# Fitting a nanobody to a Microbacteriaceae transcription initiation protein

The surface that the nanobody covered on this Microbacteriaceae transcription initiation protein ran from an exposed loop, along a helix bearing both nonpolar and charged side chains, to neighbouring strands rich in glycine.

Target sequence: MTHYLISFPSEAMVLSEEDFAIVVDTSHDVVREMRDAGVLVFAGGIDEGTPPVRVGADNAVSTGTYPQTVGLTGGFTVIDVATREEAVQWAARVAAGCRCTQELRAFHPDDLSRP

Starting nanobody: QVQLVESGGGSVQAGGSLRLSCAASGNTSSILRYGWFRQAPGKEREGVAALLPVNEKAYYADSVKGRFTVSLDNAKNTVYLQMNSLKPEDTALYYCAALVNEPDEDEDFAFFALYWGQGTQVTVSA

Modelled complex:
């Protein structure tokens, strides 16, 4: 069993007029499908109204991101599945539901991060 | 939460122009897309125009391309629909909509919420 990250940046979401009206329902449907299949760990959007900060080990807080992560916006889904093939199939269903191509990344196994 | 308030509707003769406004308030930084929709009597609601706030890229229905322009004033959080060369077929109730990157109140881990204004009437006489 491996955790996979399924994500898209906000800029990637280009919707037709028809899709605009229905994407809330279709995206919620795919999240419910993942929940009902028992594979969903988390799904959520970045709160883009709260600016990101960098936090140092001394609790120092500075505004902004690393340059490489300025695009960490949009939506994130974490699933727990047995194979990469299953993860790809779920990512495709998320892409259909959100009307937006999804990036797929695997996490290394880590028993400390499991409930 | 996002609130949307439309204004600028009214009556105009064919060939005329109107500018609709949609003032957004609340969690406006999380708005993924603004949309303009319209519903004519006896017809289904249809999309007219959309705008992505991140880069201000605009999209239009074929029926309004070249006549309507959508734009955003970031300082006022206000999206506009400039409607030129109006035809009687453009008569409808016009709605502003916002697709927002925030959880649905009814779901713990949903991505999107959709907000609608109350609508503003546009009437184009022959």
């Amino acid at each position: 069993m491996t955790h996979y990250l399924i994500s898209f940046p906000s800029e990637a979401m280009v919707l037709s007029e028809e899709d605009f009206a229905i994407v809330v329902d279709t995206s919620h449907d795919v999240v419910r499908e993942m929940r009902d299949a028992g594979v969903l760990v988390f799904a959520g959007g970045i709160d883009e109204g709260t600016p990101p900060v960098r936090v140092g080990a001394d609790n120092a807080v500075s505004t902004g991101t690393y340059p490489q992560t300025v695009g960490l916006t949009g939506g994130f889904t974490v699933i727990d599945v047995a194979t990469r093939e299953e993860a790809v199939q779920w990512a495709a269903r998320v892409a259909a539901g959100c009307r937006c191509t999804q990036e797929l990344r695997a996490f290394h196994p880590d028993d400390l991060s499991r409930p | 939460q996002v609130q949307l308030v439309e204004s600028g509707g009214g009556s105009v003769q064919a060939g005329g122009s109107l500018r609709l406004s949609c003032a957004a308030s609340g969690n406006t930084s999380s708005i993924l897309r603004y949309g303009w929709f319209r519903q004519a009597p006896g017809k289904e609601r249809e999309g007219v125009a959309a705008l992505l706030p991140v880069n201000e890229k605009a999209y239009y229905a074929d029926s309004v391309k070249g006549r309507f322009t959508v734009s955003l004033d970031n300082a006022k959080n206000t999206v506009y629909l400039q409607m030129n060369s109006l035809k009687p077929e453009d008569t409808a109730l016009y709605y502003c909509a916002a697709l927002v990157n925030e959880p649905d109140e009814d779901e713990d881990f949903a991505f999107f919420a959709l907000y609608w204004g109350q609508g503003t009437q546009v009437t184009v006489s022959a």

All structures and binding changes described here were computed, and none was confirmed by experiment. Numbering is sequential along each chain and follows no antibody scheme. Each mutant was built on the best design so far and compared with it, and every substitution was in the binder.

## Mutant 1: F112L and L114P

In CDR3, F112 lay against target F8, M13, V24 and S27, with a backbone hydrogen bond to target H28, while L114 covered target F20 and A21. The prediction was that making both substitutions would compromise binding, so the starting design was retained. No reliable binding geometry emerged. Proline restricts the backbone and may have distorted the end of CDR3.

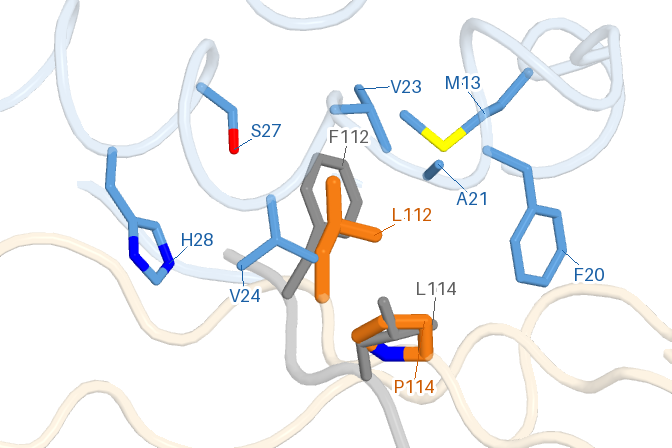
F112L and L114P near target M13, F20, V24 and H28, with old side chains gray, new ones orange and target residues blue. Dashes in these pictures mark polar contacts in a single prediction; the text follows the consensus of the predictions, so the two can differ.

## Mutant 2: L52N, Y59F and F112L

In CDR2, L52 had no consistent partner and Y59 touched target V14; F112 sat between target F8 and the helix. Together, the substitutions boosted predicted binding and were carried forward.

F59 spread across target V14, L15 and S16, suggesting that a ring without a hydroxyl fitted this loop better. N52 and L112 only grazed the target, while binder F111 gained target F8 but lost V31 and F76. No single substitution could be credited.

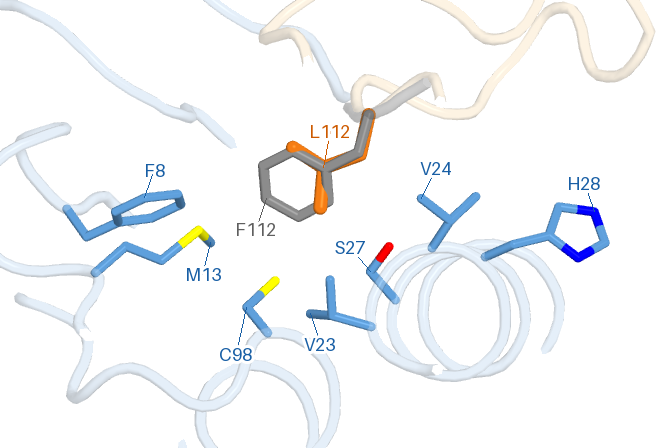
F112L among target F8, M13, V23, V24, S27 and H28.

## Mutant 3: R33Y and Y34I

In CDR1, R33 hydrogen-bonded to the target M13 backbone and rested on target L15 and F20, the latter also brushed by binder Y34. This mutant was predicted to bind far more loosely and was discarded. It could not be placed with confidence. A rigid tyrosine ring may not have fitted where flexible arginine had.

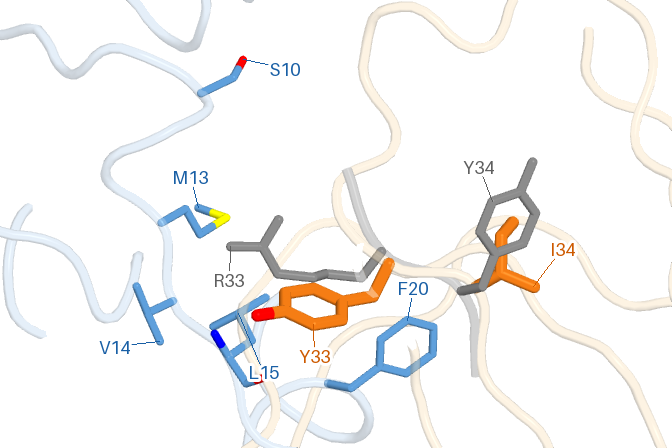
R33Y and Y34I, overlaid on the earlier design's pose, beside target M13, L15 and F20.

## Mutant 4: S29K, G35P and A110S

Binder S29 skimmed target E48 and G49, G35 skimmed target F20, and A110 leaned on target H28. The mutant was expected to bind much less avidly than mutant 2 and was dropped. Its contacts remained uncertain, but proline at position 35 could have disturbed a strand of the nanobody fold.

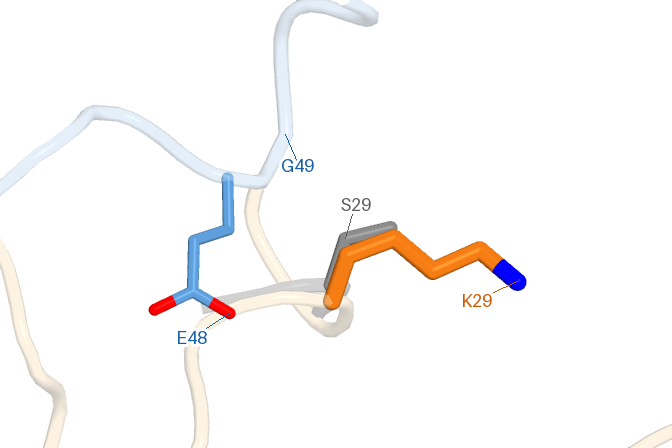
S29K, overlaid on the earlier design's pose, near target E48 and G49.

## Mutant 5: F109N and L114P

Binder F109 covered V31, R32 and R35 on the target helix, and L114 touched target F20. Versus mutant 2, this was predicted to be the weaker binder, and it was set aside. No dependable complex was obtained. Both substitutions removed large nonpolar side chains that had faced the helix, and L114P, shared with mutant 1, again came under suspicion.

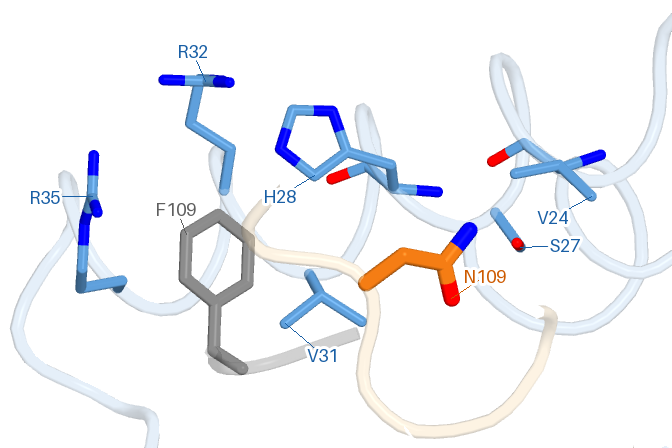
F109N, overlaid on the earlier design's pose, beside target V31, R32 and R35.

## Mutant 6: S30G and L112W

Binder S30 hydrogen-bonded to the backbone of target E48 and G49, and L112 lightly touched target M13, V23, V24 and S27. The predicted affinity trailed that of mutant 2, so neither substitution was kept. The binding geometry was unresolved; losing the serine hydroxyl or crowding the helix with tryptophan could each have contributed.

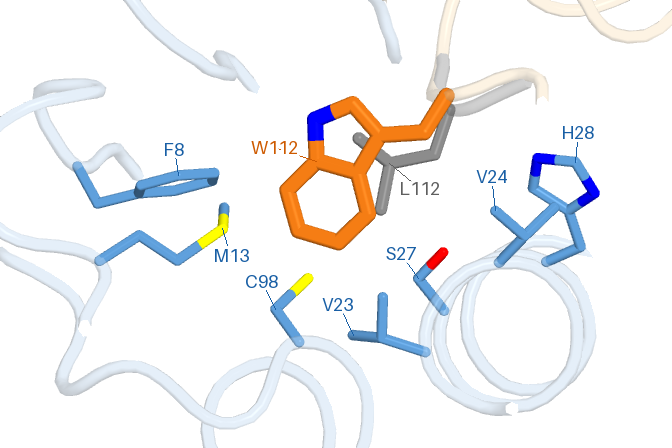
L112W among target M13, V23, V24 and S27.

## Mutant 7: N52R, A97S and N101W

Binder N52 grazed target M13, and A97 touched target F20. Binder N101 lay on target G45 and hydrogen-bonded to target E48 and the backbones of I46 and G74. Making these substitutions was expected to impair binding, and they were rejected. Although no trustworthy placement emerged, tryptophan seemed unlikely to reproduce the bonds of asparagine's compact amide, which both donates and accepts.

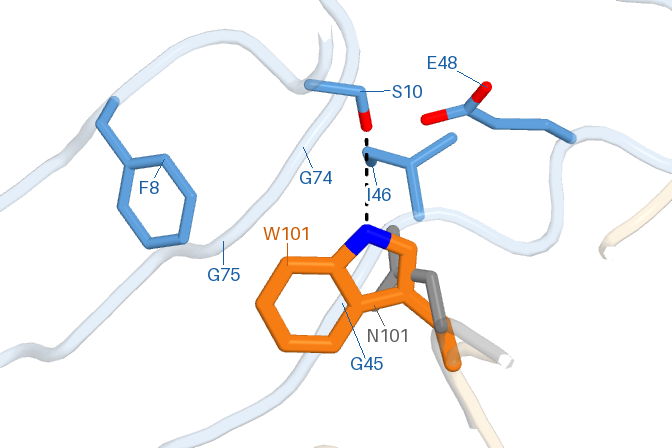
N101W beside target G45, I46, E48 and G74.

## Mutant 8: N52M and E107H

Binder N52 lay at the edge of target M13, while E107 touched target H28 and formed a salt bridge with target R32. The pair reduced predicted binding, leaving mutant 2 in place.

M52 reached target V14, and H107 stayed against target H28 but made no salt bridge. Losing the charge pair plausibly outweighed the added nonpolar contact.

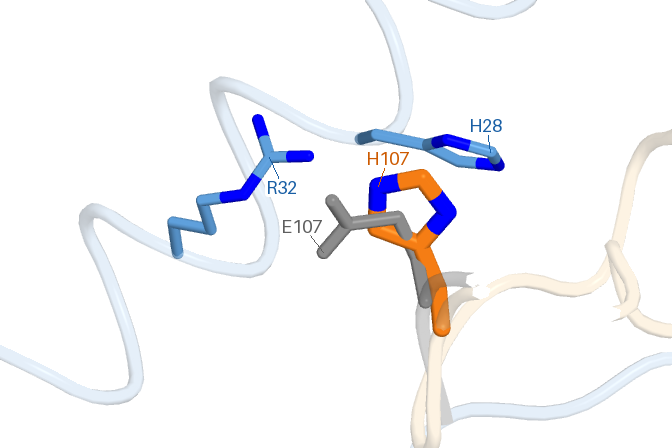
E107H beside target H28 and R32.

## Mutant 9: L32F and R33A

Binder L32 touched target S10, while R33 bonded to the target M13 backbone and lay across target L15 and F20. This mutant was predicted to bind far more tightly and became the best design so far.

F32 reached target F8, S10, M13 and G74, whereas A33 kept only target F20. The larger ring probably filled a partly nonpolar recess, and shortening its neighbour may have let CDR1 settle despite the lost hydrogen bond. The two contributions were not separated.

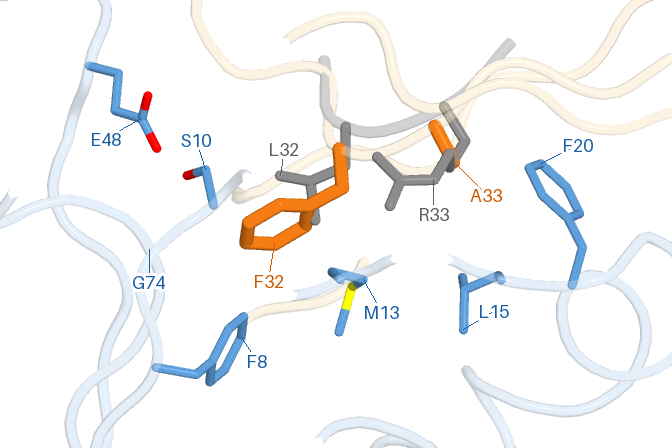
L32F and R33A among target F8, S10, M13, F20 and G74.

## Mutant 10: A58T and A110G

Binder A58 made no lasting target contact, and A110 rested on target H28. The mutant was predicted to bind more avidly than mutant 9, and both substitutions were carried forward.

T58 still had no steady partner, while G110 lightly met target A43, G44 and G45. Binder A33 and N52 gained target L15, and binder A50 gained target S16, although F32 lost target G74. Glycine's flexibility may have allowed a small reseating, but the contacts offered no clear explanation.

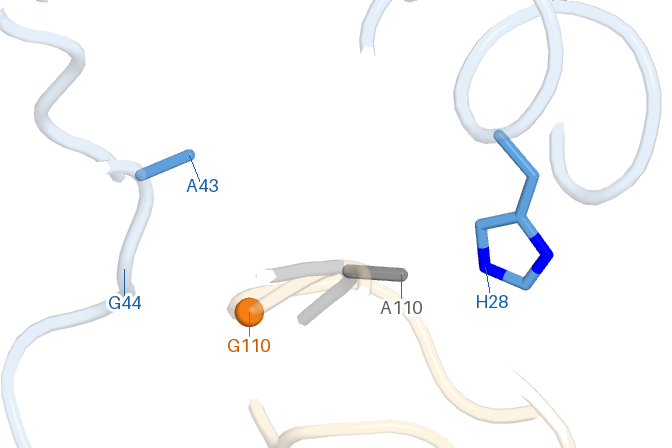
A110G near target H28, A43 and G44.

## Mutant 11: A33Y and D108G

Binder A33 nestled against target L15 and F20, and D108 formed a salt bridge with target R35. Versus mutant 10, this was modelled as a much weaker binder, and it was discarded. Its position on the target was uncertain. As in mutant 3, tyrosine may have crowded position 33, and glycine also removed the charge that had paired with target R35.

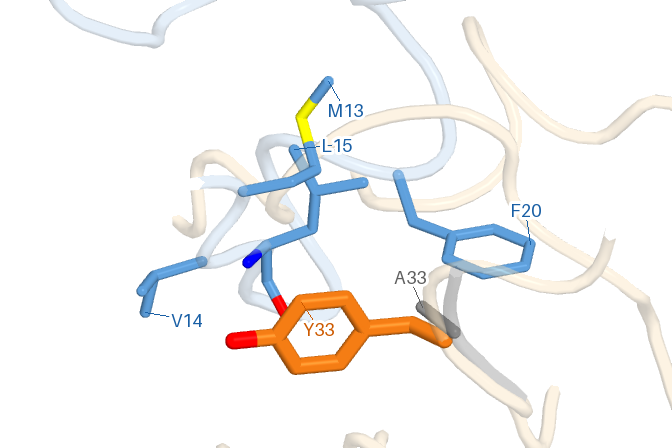
A33Y, overlaid on the earlier design's pose, beside target L15 and F20.

## Mutant 12: G35R and F59Y

Binder G35 just reached target F20, and F59 lay along target V14, L15 and S16. The computed affinity fell far below that of mutant 10, which was retained. No convincing complex was found. Arginine at position 35, like proline earlier, may have demanded room that was unavailable beside target F20.

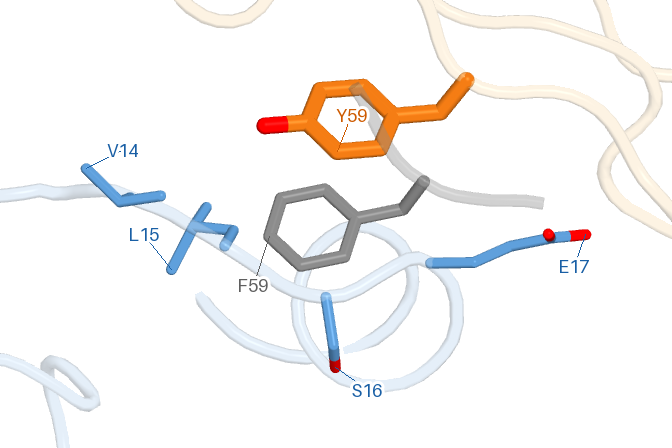
F59Y alongside target V14, L15, S16 and E17.

## Mutant 13: N101A and F109Y

Binder N101 hydrogen-bonded to target I46, E48 and G74, and F109 touched target V31. Making both substitutions was predicted to compromise binding severely, and neither was kept.

A101 merely brushed target I46, and Y109 only skimmed target V31 and A43. Removing the amide's hydrogen bonds was a likely cause, though the added hydroxyl may also have suited the nonpolar patch poorly.

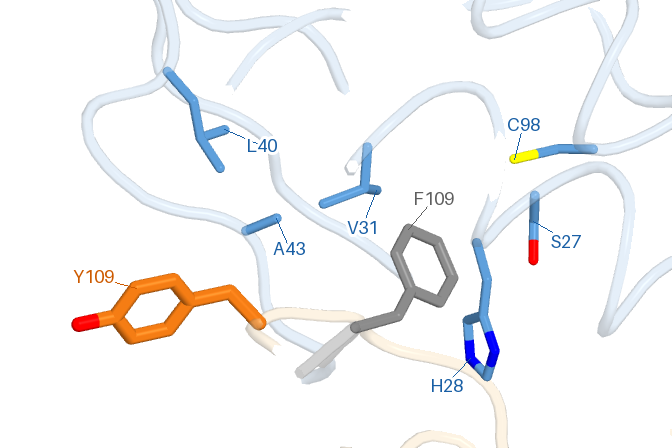
F109Y near target V31, L40 and A43.

## Mutant 14: N55V and N101Q

Binder N55 hydrogen-bonded to the backbones of target E11 and M13, while N101 linked target I46, E48 and G74. The substitutions sharply reduced predicted binding and were dropped.

V55 touched target E11 and V14 without hydrogen bonding. Q101 kept the bond to target G74 and added one to target S10, but lost target I46 and E48. Valine lacked the polar group, and glutamine apparently held it too far out.

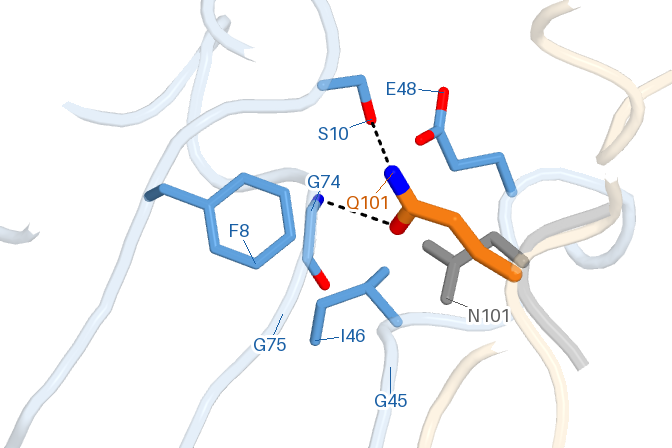
N101Q among target S10, I46, E48 and G74.

## Mutant 15: F59Y and D106E

Binder F59 covered target V14, L15 and S16, whereas D106 had no regular partner. The mutant was modelled as binding more loosely than mutant 10 and was not adopted.

Y59 touched the same residues and E106 remained unengaged, but binder A33 and N52 lost target L15, and binder A50 lost target S16. The hydroxyl may have nudged this loop away. That reading agreed with mutants 2 and 12, although position 59 was never changed alone.

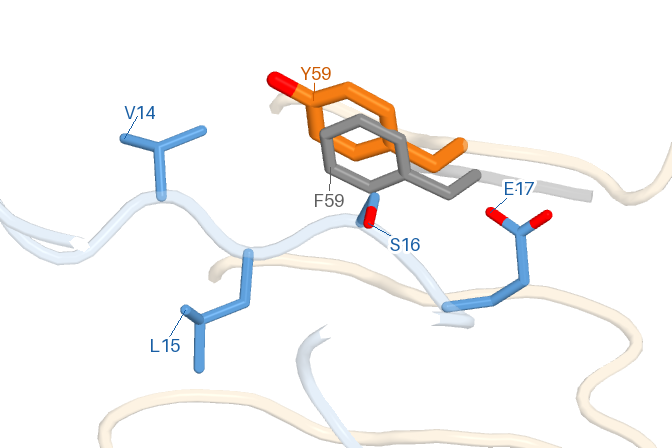
F59Y against target V14, L15, S16 and E17.

## Mutant 16: S29H, A97I and G110I

Binder S29 grazed target E48 and G49, A97 touched target F20, and G110 skimmed target A43 to G45. The expected affinity trailed that of mutant 10, and the substitutions were rejected.

H29 and I97 kept the same partners, while I110 lay against target H28 and V31. Binder N52 lost target L15, and N55 lost its bond to target M13. Added bulk at 97 or 110 may have shifted the binder enough to loosen CDR2.

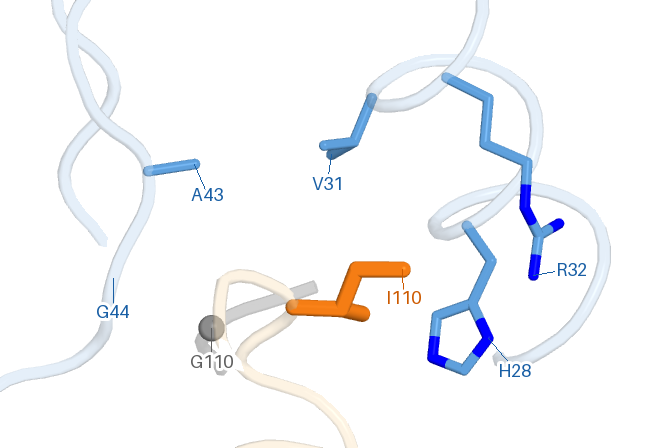
G110I near target H28, V31, A43 and G44.

## What this target wants from a binder

Mutant 10 was the best design overall and was predicted to bind far better than the start. It carried L32F, R33A, L52N, A58T, Y59F, A110G and F112L.

Final sequence: QVQLVESGGGSVQAGGSLRLSCAASGNTSSIFAYGWFRQAPGKEREGVAALNPVNEKTFYADSVKGRFTVSLDNAKNTVYLQMNSLKPEDTALYYCAALVNEPDEDEDFGFLALYWGQGTQVTVSA

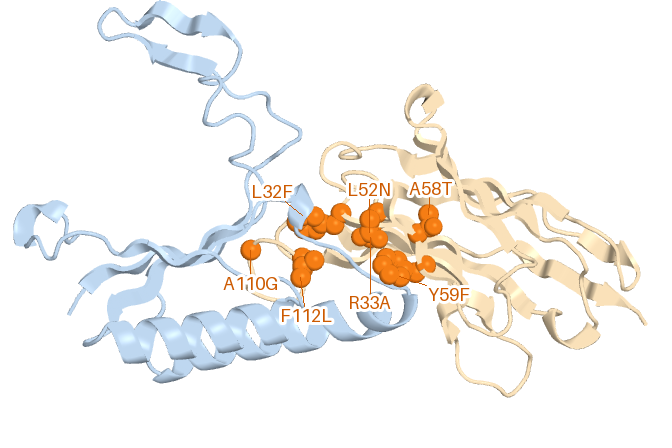
The whole final complex, with the target pale blue, the binder pale orange and side chains that differ from the start as orange spheres.

The predictions favored phenylalanine at binder position 32, against target F8 and M13, and at 59, along target V14 to S16. Nonpolar binder residues F37, L99 and L114 surrounded target F20, while binder F109, F111 and L112 covered the helix and strands. The favored polar anchors were asparagines at 52, 55 and 101 and serine at 30, all bonded to target backbone, together with acidic residues at 107 and 108 facing target R32 and R35.

Small side chains were preferred at binder positions 33, 35 and 110. The predictions argued against tyrosine at 33 or 59, proline at 35 or 114, replacing N101, and removing either salt bridge. Because substitutions were always tested in groups, each of these preferences remained an inference.